Engineer: Which surface does this nanobody cover on its target, a DUF3253 domain-containing protein from Botryosphaeriales? Numbering runs sequentially along each chain, with no antibody scheme.

The target is: MASVDPLRRRLDALLSARTYPKSICPSEVARALTAQDLAFHGAAHWRDLMPDIRARLWQMRVRGEVDILQRGEPIARHVALEDIKGPIRARRVKVAEGS

The starting binder is: QVQLVESGGGLVQAGGSLRLSCAASGSISSIYNMGWYRQAPGKERELVAAISSRGTTVYADSVKGRFTISRDNAKNTVYLQMNSLKPEDTAVYYCNFHVRPSPYDPETYYEYWGKGTPVTVSS

Modelled complex:
């Protein structure tokens, strides 16, 4: 049976629980991981997974699933991940109600 | 079809040692995590130890310093060396493999479990 890995499950749970326009920071995801989650991902400490979490958020942004924010504002669309300096936050893109 | 085959369990006196092995039969692409869980009568299954494809290990607090997990990637086999065994270690031990068969969906995995090998530690 196919399953989604624990890091993605935790990331999805936190993003979904945070009511728009509120956001999460990557460290909230990392610190929420259990010892079993860390073992799954081969990490000795939650900080070891920070680059993975940032990369996953970046890919979600590329897919249009989340916004990445600095100082409360979404970053410009053309900004590359390696060019981002300082803390980031993420939130799900607001989905328009019906049509 | 993948099957996990455990061996090495049995009866041992307190203070003794056992070495558990678990090998995958069949054709497997990439196994990234291997681990051992145990379940004693009347208790929930708990993680004992896990090892990543990069060799990172995690242990339950109750076994740290006494148990050592290792893997042989060429043989798709995980080992658990159990030293200084205590009656509290009595349980059925299960191996567990995580496989990521698709590069197109890297966040999805398949999970395989062994049938379990009983370990009894007498006082």

Analyst: It covers the target's N-terminal stretch, M1 to D5, the helical residues R8 and R56, and a patch around F40. The binder's CDR3 runs along the N-terminus, pairing backbones with S3 and D5, while its Y32, N33, H98 and Y109 gather around target F40. All structures and binding effects here are computed, with none measured in a laboratory.

Engineer: What does Y109F, in CDR3, do?

Analyst: Predicted affinity decreases. Binder Y109 makes a backbone hydrogen bond with target S3 and rests against S3, V4, D5 and F40, but the phenylalanine candidate has no reliable pose. Only the hydroxyl is removed, so it seems to matter, although no specific bond accounts for that.

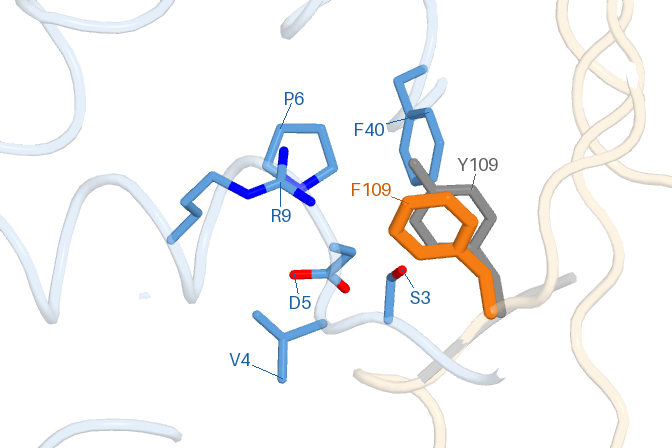
Y109F near target S3, V4, D5 and F40, with the old side chain gray, the new one orange and target residues blue. Dashes in these pictures mark polar contacts in a single prediction; the description keeps to bonds found in a majority of the models.

Engineer: And Y104I+T108L, both in CDR3?

Analyst: Predicted affinity increases, making this the running best. Position 104 has no lasting target contact before or after. At 108, threonine touches target A2, while leucine also reaches V4. A longer nonpolar side chain plausibly suits these small hydrophobic residues, but the mutations arrive together, so neither can take the credit.

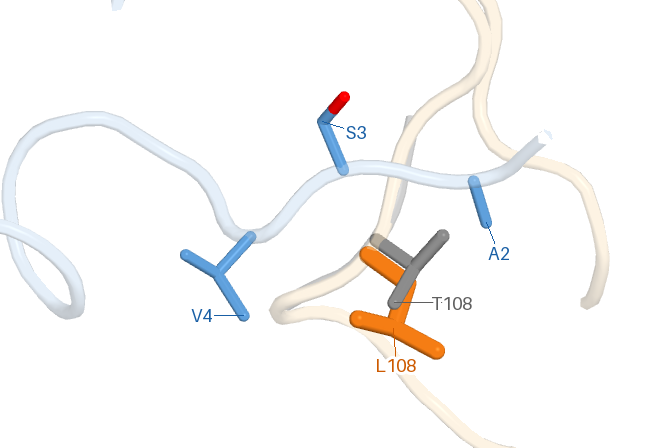
T108L beside target A2, S3 and V4.

Engineer: What about E107K in the same loop?

Analyst: It decreases predicted affinity. Binder E107 bonds to the backbone of target D5 and forms salt bridges with R8 and R56. Lysine leaves the pose uncertain, probably because it brings positive charge toward those arginines.

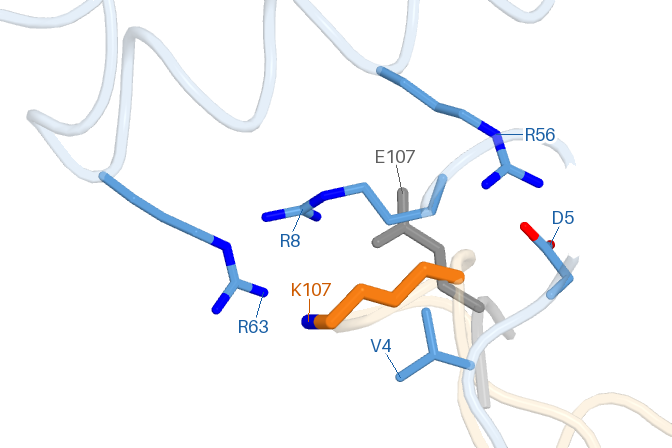
E107K with target D5, R8, R56 and R63.

Engineer: How does H98Y, early in CDR3, fare?

Analyst: Predicted affinity decreases sharply. The histidine lies against target F40, and with tyrosine the binder cannot be placed reliably. The larger ring may crowd a spot that other binder side chains already surround.

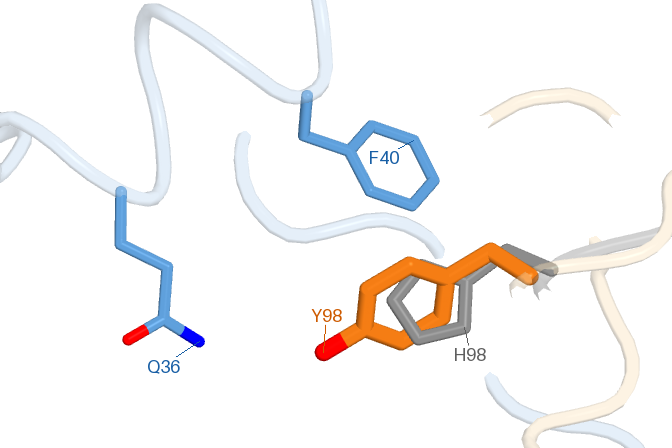
H98Y near target Q36 and F40.

Engineer: What happens with N33F+R54H, in CDR1 and CDR2?

Analyst: There is a large decrease in predicted affinity. In the running best, binder N33 touches target F40, and binder R54 lies against target G42 and hydrogen-bonds to its backbone. No dependable pose remains. Phenylalanine may be too bulky or histidine too short, and this pair cannot distinguish the two.

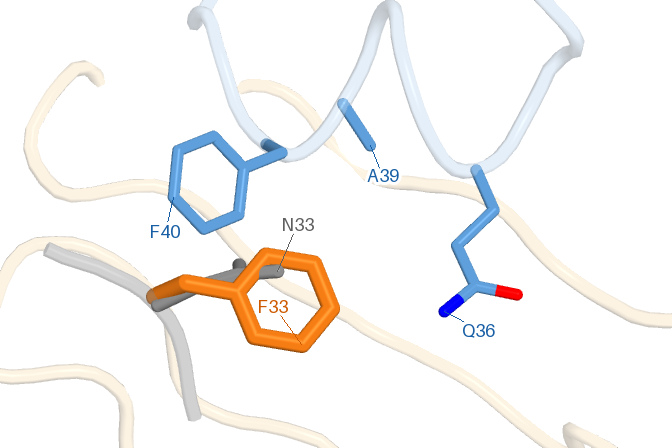
N33F beside target Q36, A39 and F40.

Engineer: And E107D?

Analyst: Predicted affinity decreases, and the pose becomes uncertain. Aspartate keeps the charge that glutamate offers to target R8 and R56 but is one carbon shorter. Negative charge alone is evidently insufficient, and reach or backbone preference may matter too.

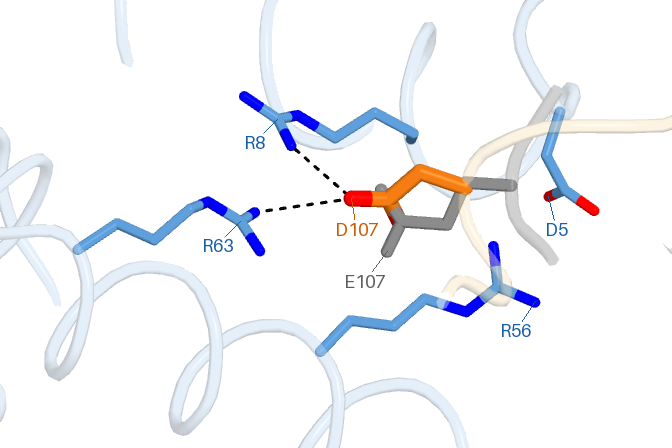
E107D with target D5, R8, R56 and R63.

Engineer: What does Y32L do in CDR1?

Analyst: Predicted affinity is essentially unchanged, so the running best stays. Tyrosine touches target F40, whereas leucine finds no consistent partner, and binder framework residue L47 loses contact with target Q36. Those contacts appear to contribute little in this pose.

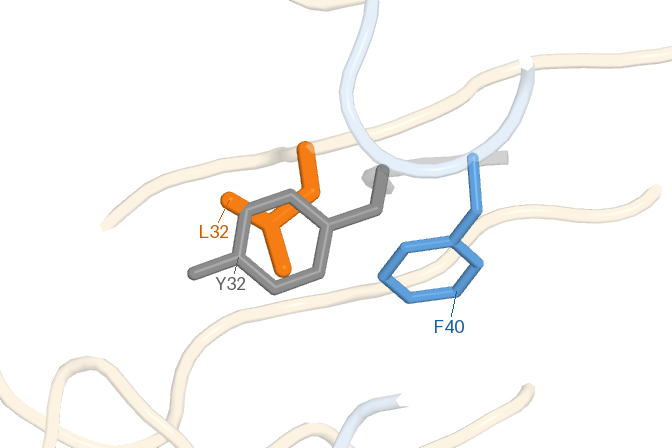
Y32L next to target F40.

Engineer: How about D105E in CDR3?

Analyst: This candidate increases predicted affinity and becomes the running best. Aspartate has no steady partner, and glutamate only grazes target R63, but the pose shifts. Binder R54 gains a salt bridge with target D52 and a hydrogen bond to the D48 backbone. Binder Y32 and N33 leave target F40 for H41, and binder L47 leaves target Q36. The benefit may come from this rearrangement, since the glutamate's own contact explains little.

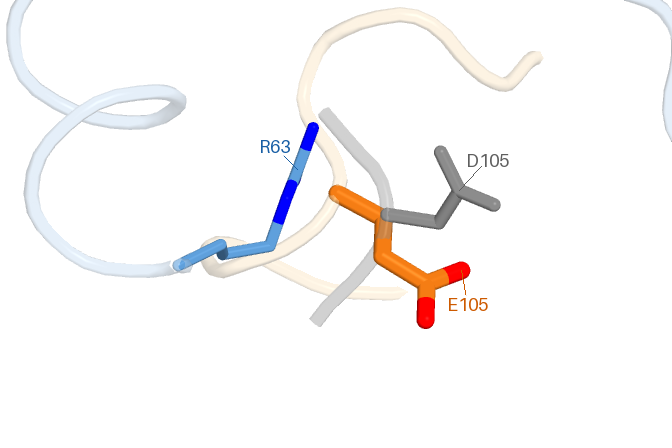
D105E near target R63, with the old binder laid onto the new pose.

Engineer: What comes of Y32L+E107Y?

Analyst: Predicted affinity increases, and both mutations join the running best. Binder Y32 hydrogen-bonds to target H41, while its replacement leucine settles on F40. Tyrosine at 107 gives up glutamate's salt bridges, by now with target R8 and R63, but keeps the D5 backbone bond and the packing on R8. An aromatic face can lie favorably against arginine.

Elsewhere, binder T56 gains packing on target G42, while the binder's N33, R54 and T57 lose contacts with target H41, D48 and G42, respectively. Y32L alone is neutral in the earlier pose, but the pose has since moved, so the gain cannot be assigned to either mutation.

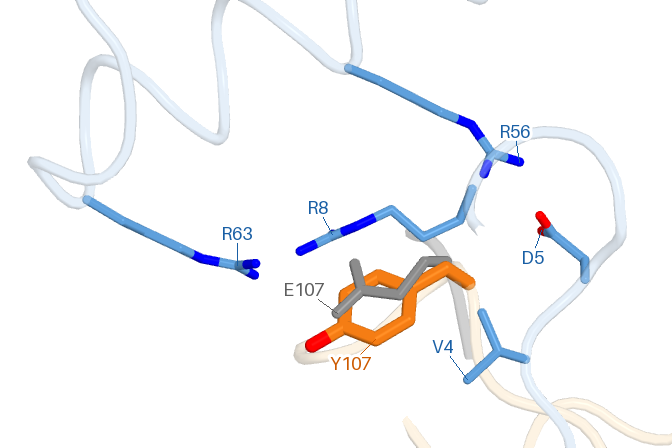
E107Y with target D5, R8, R56 and R63.

Engineer: And Y109G?

Analyst: Predicted affinity decreases steeply, with no trustworthy pose. Glycine removes the ring that spans the target's N-terminus and F40. Its flexibility may also loosen the backbone pairing with S3.

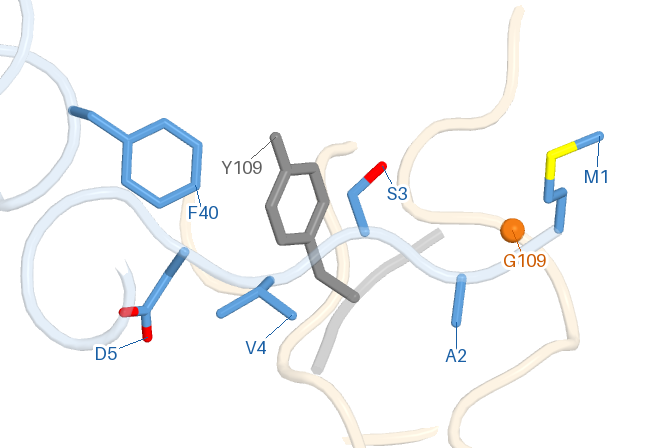
Y109G near target S3, V4, D5 and F40, with the variant laid onto the earlier design's pose.

Engineer: What about Y109D?

Analyst: The decrease in predicted affinity is large, and the placement is unreliable. Aspartate is too short to cover target V4 and F40 as tyrosine does, and it would put a negative charge near target D5. Either could contribute.

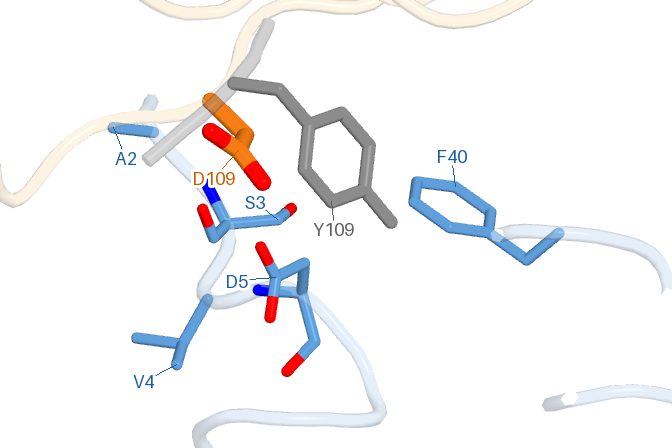
Y109D near target S3, V4, D5 and F40, with the variant laid onto the earlier design's pose.

Engineer: How does H98V+Y107D turn out?

Analyst: Predicted affinity decreases greatly, and no clear pose emerges. The pair removes the binder's histidine ring from target F40 and its tyrosine ring from target R8. Aspartate at 107 is also unfavorable alone in an earlier design, so valine's share is unknown.

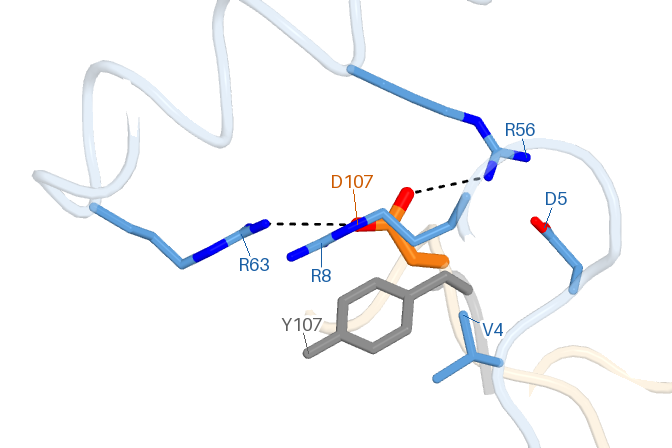
Y107D with target D5, R8, R56 and R63.

Engineer: And Y109H?

Analyst: It brings a large decrease in predicted affinity. Histidine keeps the backbone bond with target S3 and still touches S3, D5 and F40, but it loses V4. A smaller, more polar ring probably fills this site less well, even with the backbone pairing intact.

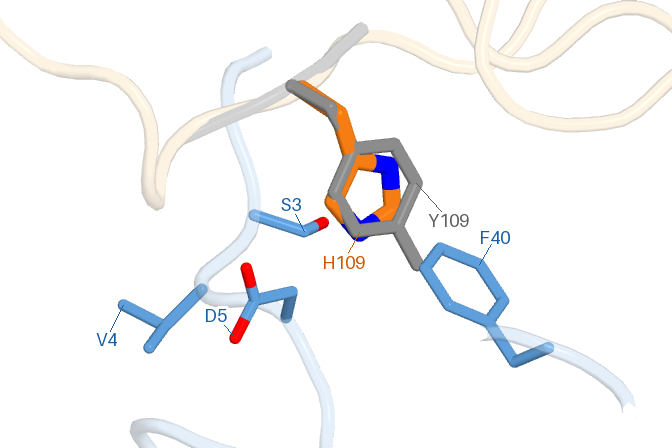
Y109H among target S3, V4, D5 and F40.

Engineer: What does P106E do in CDR3?

Analyst: Predicted affinity increases, and this candidate is the new running best. Proline only brushes target D5. Glutamate lies against target R56 and Q59 and forms a salt bridge with R63. A long acidic side chain suits this positively charged helix face, which likely explains the gain, though removing proline may also free the loop.

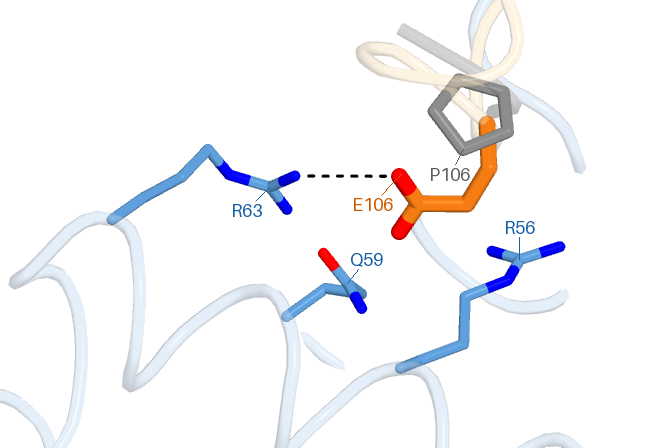
P106E facing target R56, Q59 and R63.

Engineer: What about S52R+Y107H, in CDR2 and CDR3?

Analyst: Together they decrease predicted affinity. Arginine at binder position 52 rests on target G42, which serine scarcely reaches. Histidine at 107 keeps tyrosine's contacts with target D5 and R8, but binder L32 comes off target F40. That loss or the smaller ring against R8 may outweigh the added packing, and neither mutation is isolated.

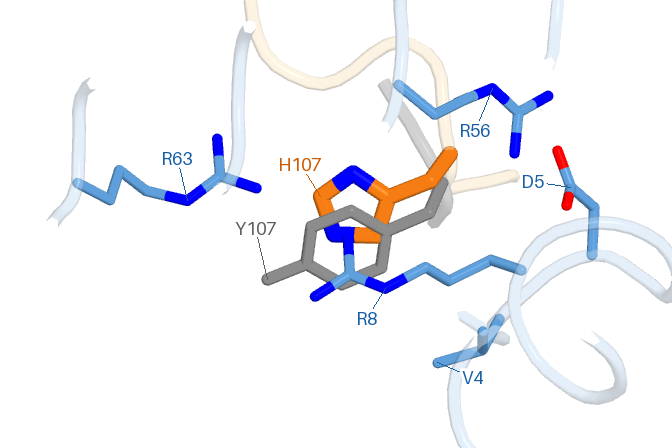
Y107H with target D5, R8, R56 and R63.

Engineer: And Y107E+L108T, which restores the starting residues there?

Analyst: Predicted affinity decreases substantially. Glutamate at 107 keeps the bond to target D5, packs against R8 and R56, and forms salt bridges with R8 and R63. Threonine touches target S3 as well as leucine's partner, V4. However, binder E106 loses its R63 salt bridge and trades packing on R56 for a hydrogen bond involving backbone. The adjacent glutamates may compete for the same arginines, and threonine offers less nonpolar surface. Extra salt bridges need not improve a design.

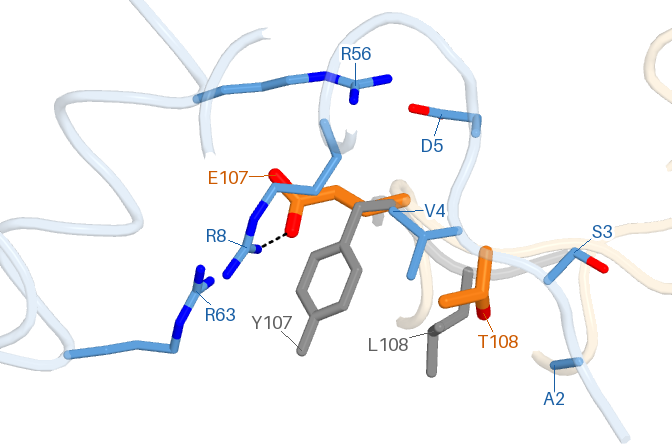
Y107E+L108T with target S3, V4, D5, R8, R56 and R63.

Engineer: How does L108Y fare?

Analyst: Predicted affinity decreases by a wide margin. Tyrosine keeps leucine's contact with target V4 and adds A2, yet binder E106 loses its salt bridge with target R63. The bulkier ring may displace the loop enough to disturb that nearby pairing.

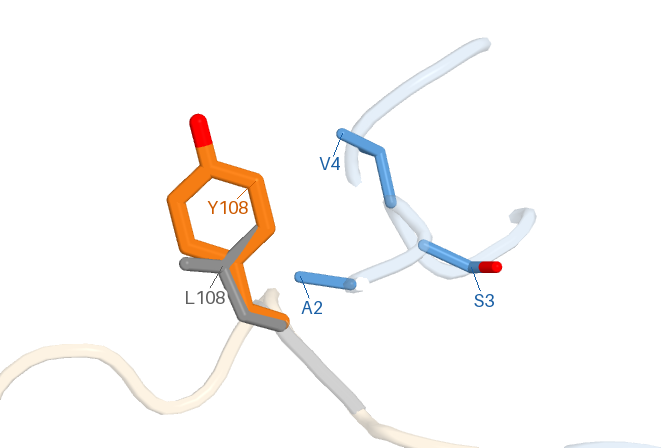
L108Y beside target A2, S3 and V4.

Engineer: And T56S+Y109E, in CDR2 and CDR3?

Analyst: Predicted affinity decreases sharply, with no reliable pose. Binder T56 rests on target G42 and hydrogen-bonds to its backbone, and serine keeps the hydroxyl but drops the methyl. Glutamate replaces the Y109 ring with an acid near target D5. The other substitutions at 109 make it the likelier cause, though this pair cannot prove that.

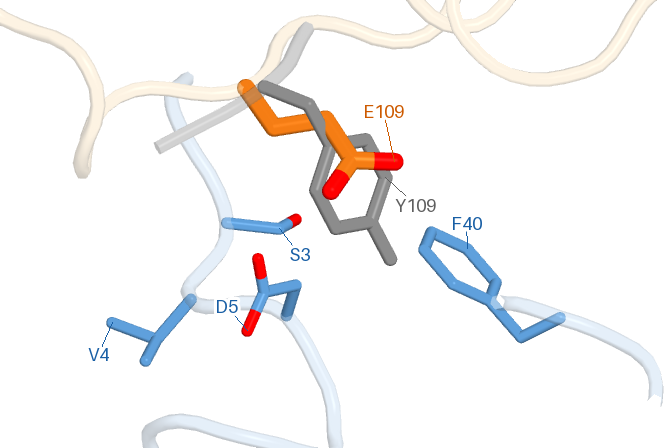
Y109E near target S3, V4, D5 and F40, with the variant laid onto the earlier design's pose.

Engineer: Which design is best overall?

Analyst: The one carrying Y32L+Y104I+D105E+P106E+E107Y+T108L. Its predicted affinity is far higher than the starting binder's, and its interface is modelled with confidence.

Its sequence is: QVQLVESGGGLVQAGGSLRLSCAASGSISSILNMGWYRQAPGKERELVAAISSRGTTVYADSVKGRFTISRDNAKNTVYLQMNSLKPEDTAVYYCNFHVRPSPIEEYLYYEYWGKGTPVTVSS

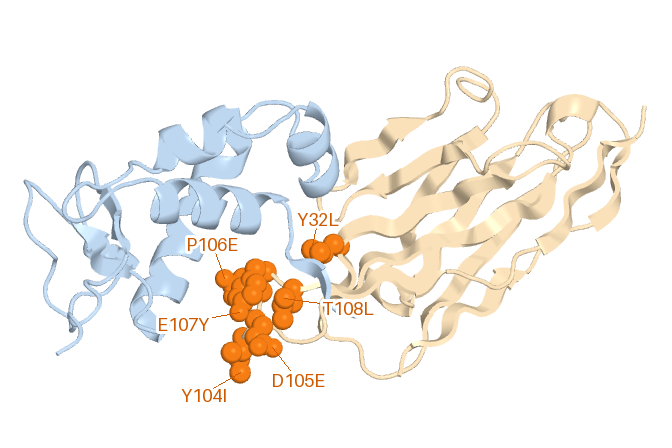
The final complex, with the target pale blue, the binder pale orange and the side chains that differ from the start as orange spheres.

Engineer: What does this target want from a binder?

Analyst: The predictions favor a CDR3 that follows the target's N-terminus, with binder positions 107 and 109 pairing with the backbones of D5 and S3. They favor tyrosine at 109, spanning target V4 and F40, and every replacement tried there does worse. Binder Y107 against target R8 and a medium-sized nonpolar L108 against V4 work in combination with the other retained mutations, while binder Y110 covers target M1 and A2.

On the target's R56, Q59 and R63 face, they favor glutamate at binder position 106, with another at 105. Around target F40, the best design keeps L32, N33 and H98. Its R54 and T56 hold target G42, and R54 also pairs with target D52.

The predictions argue against lysine or aspartate at 107, tyrosine at 98 or 108, and changes that cost binder E106 its salt bridge with target R63, even when they add contacts elsewhere.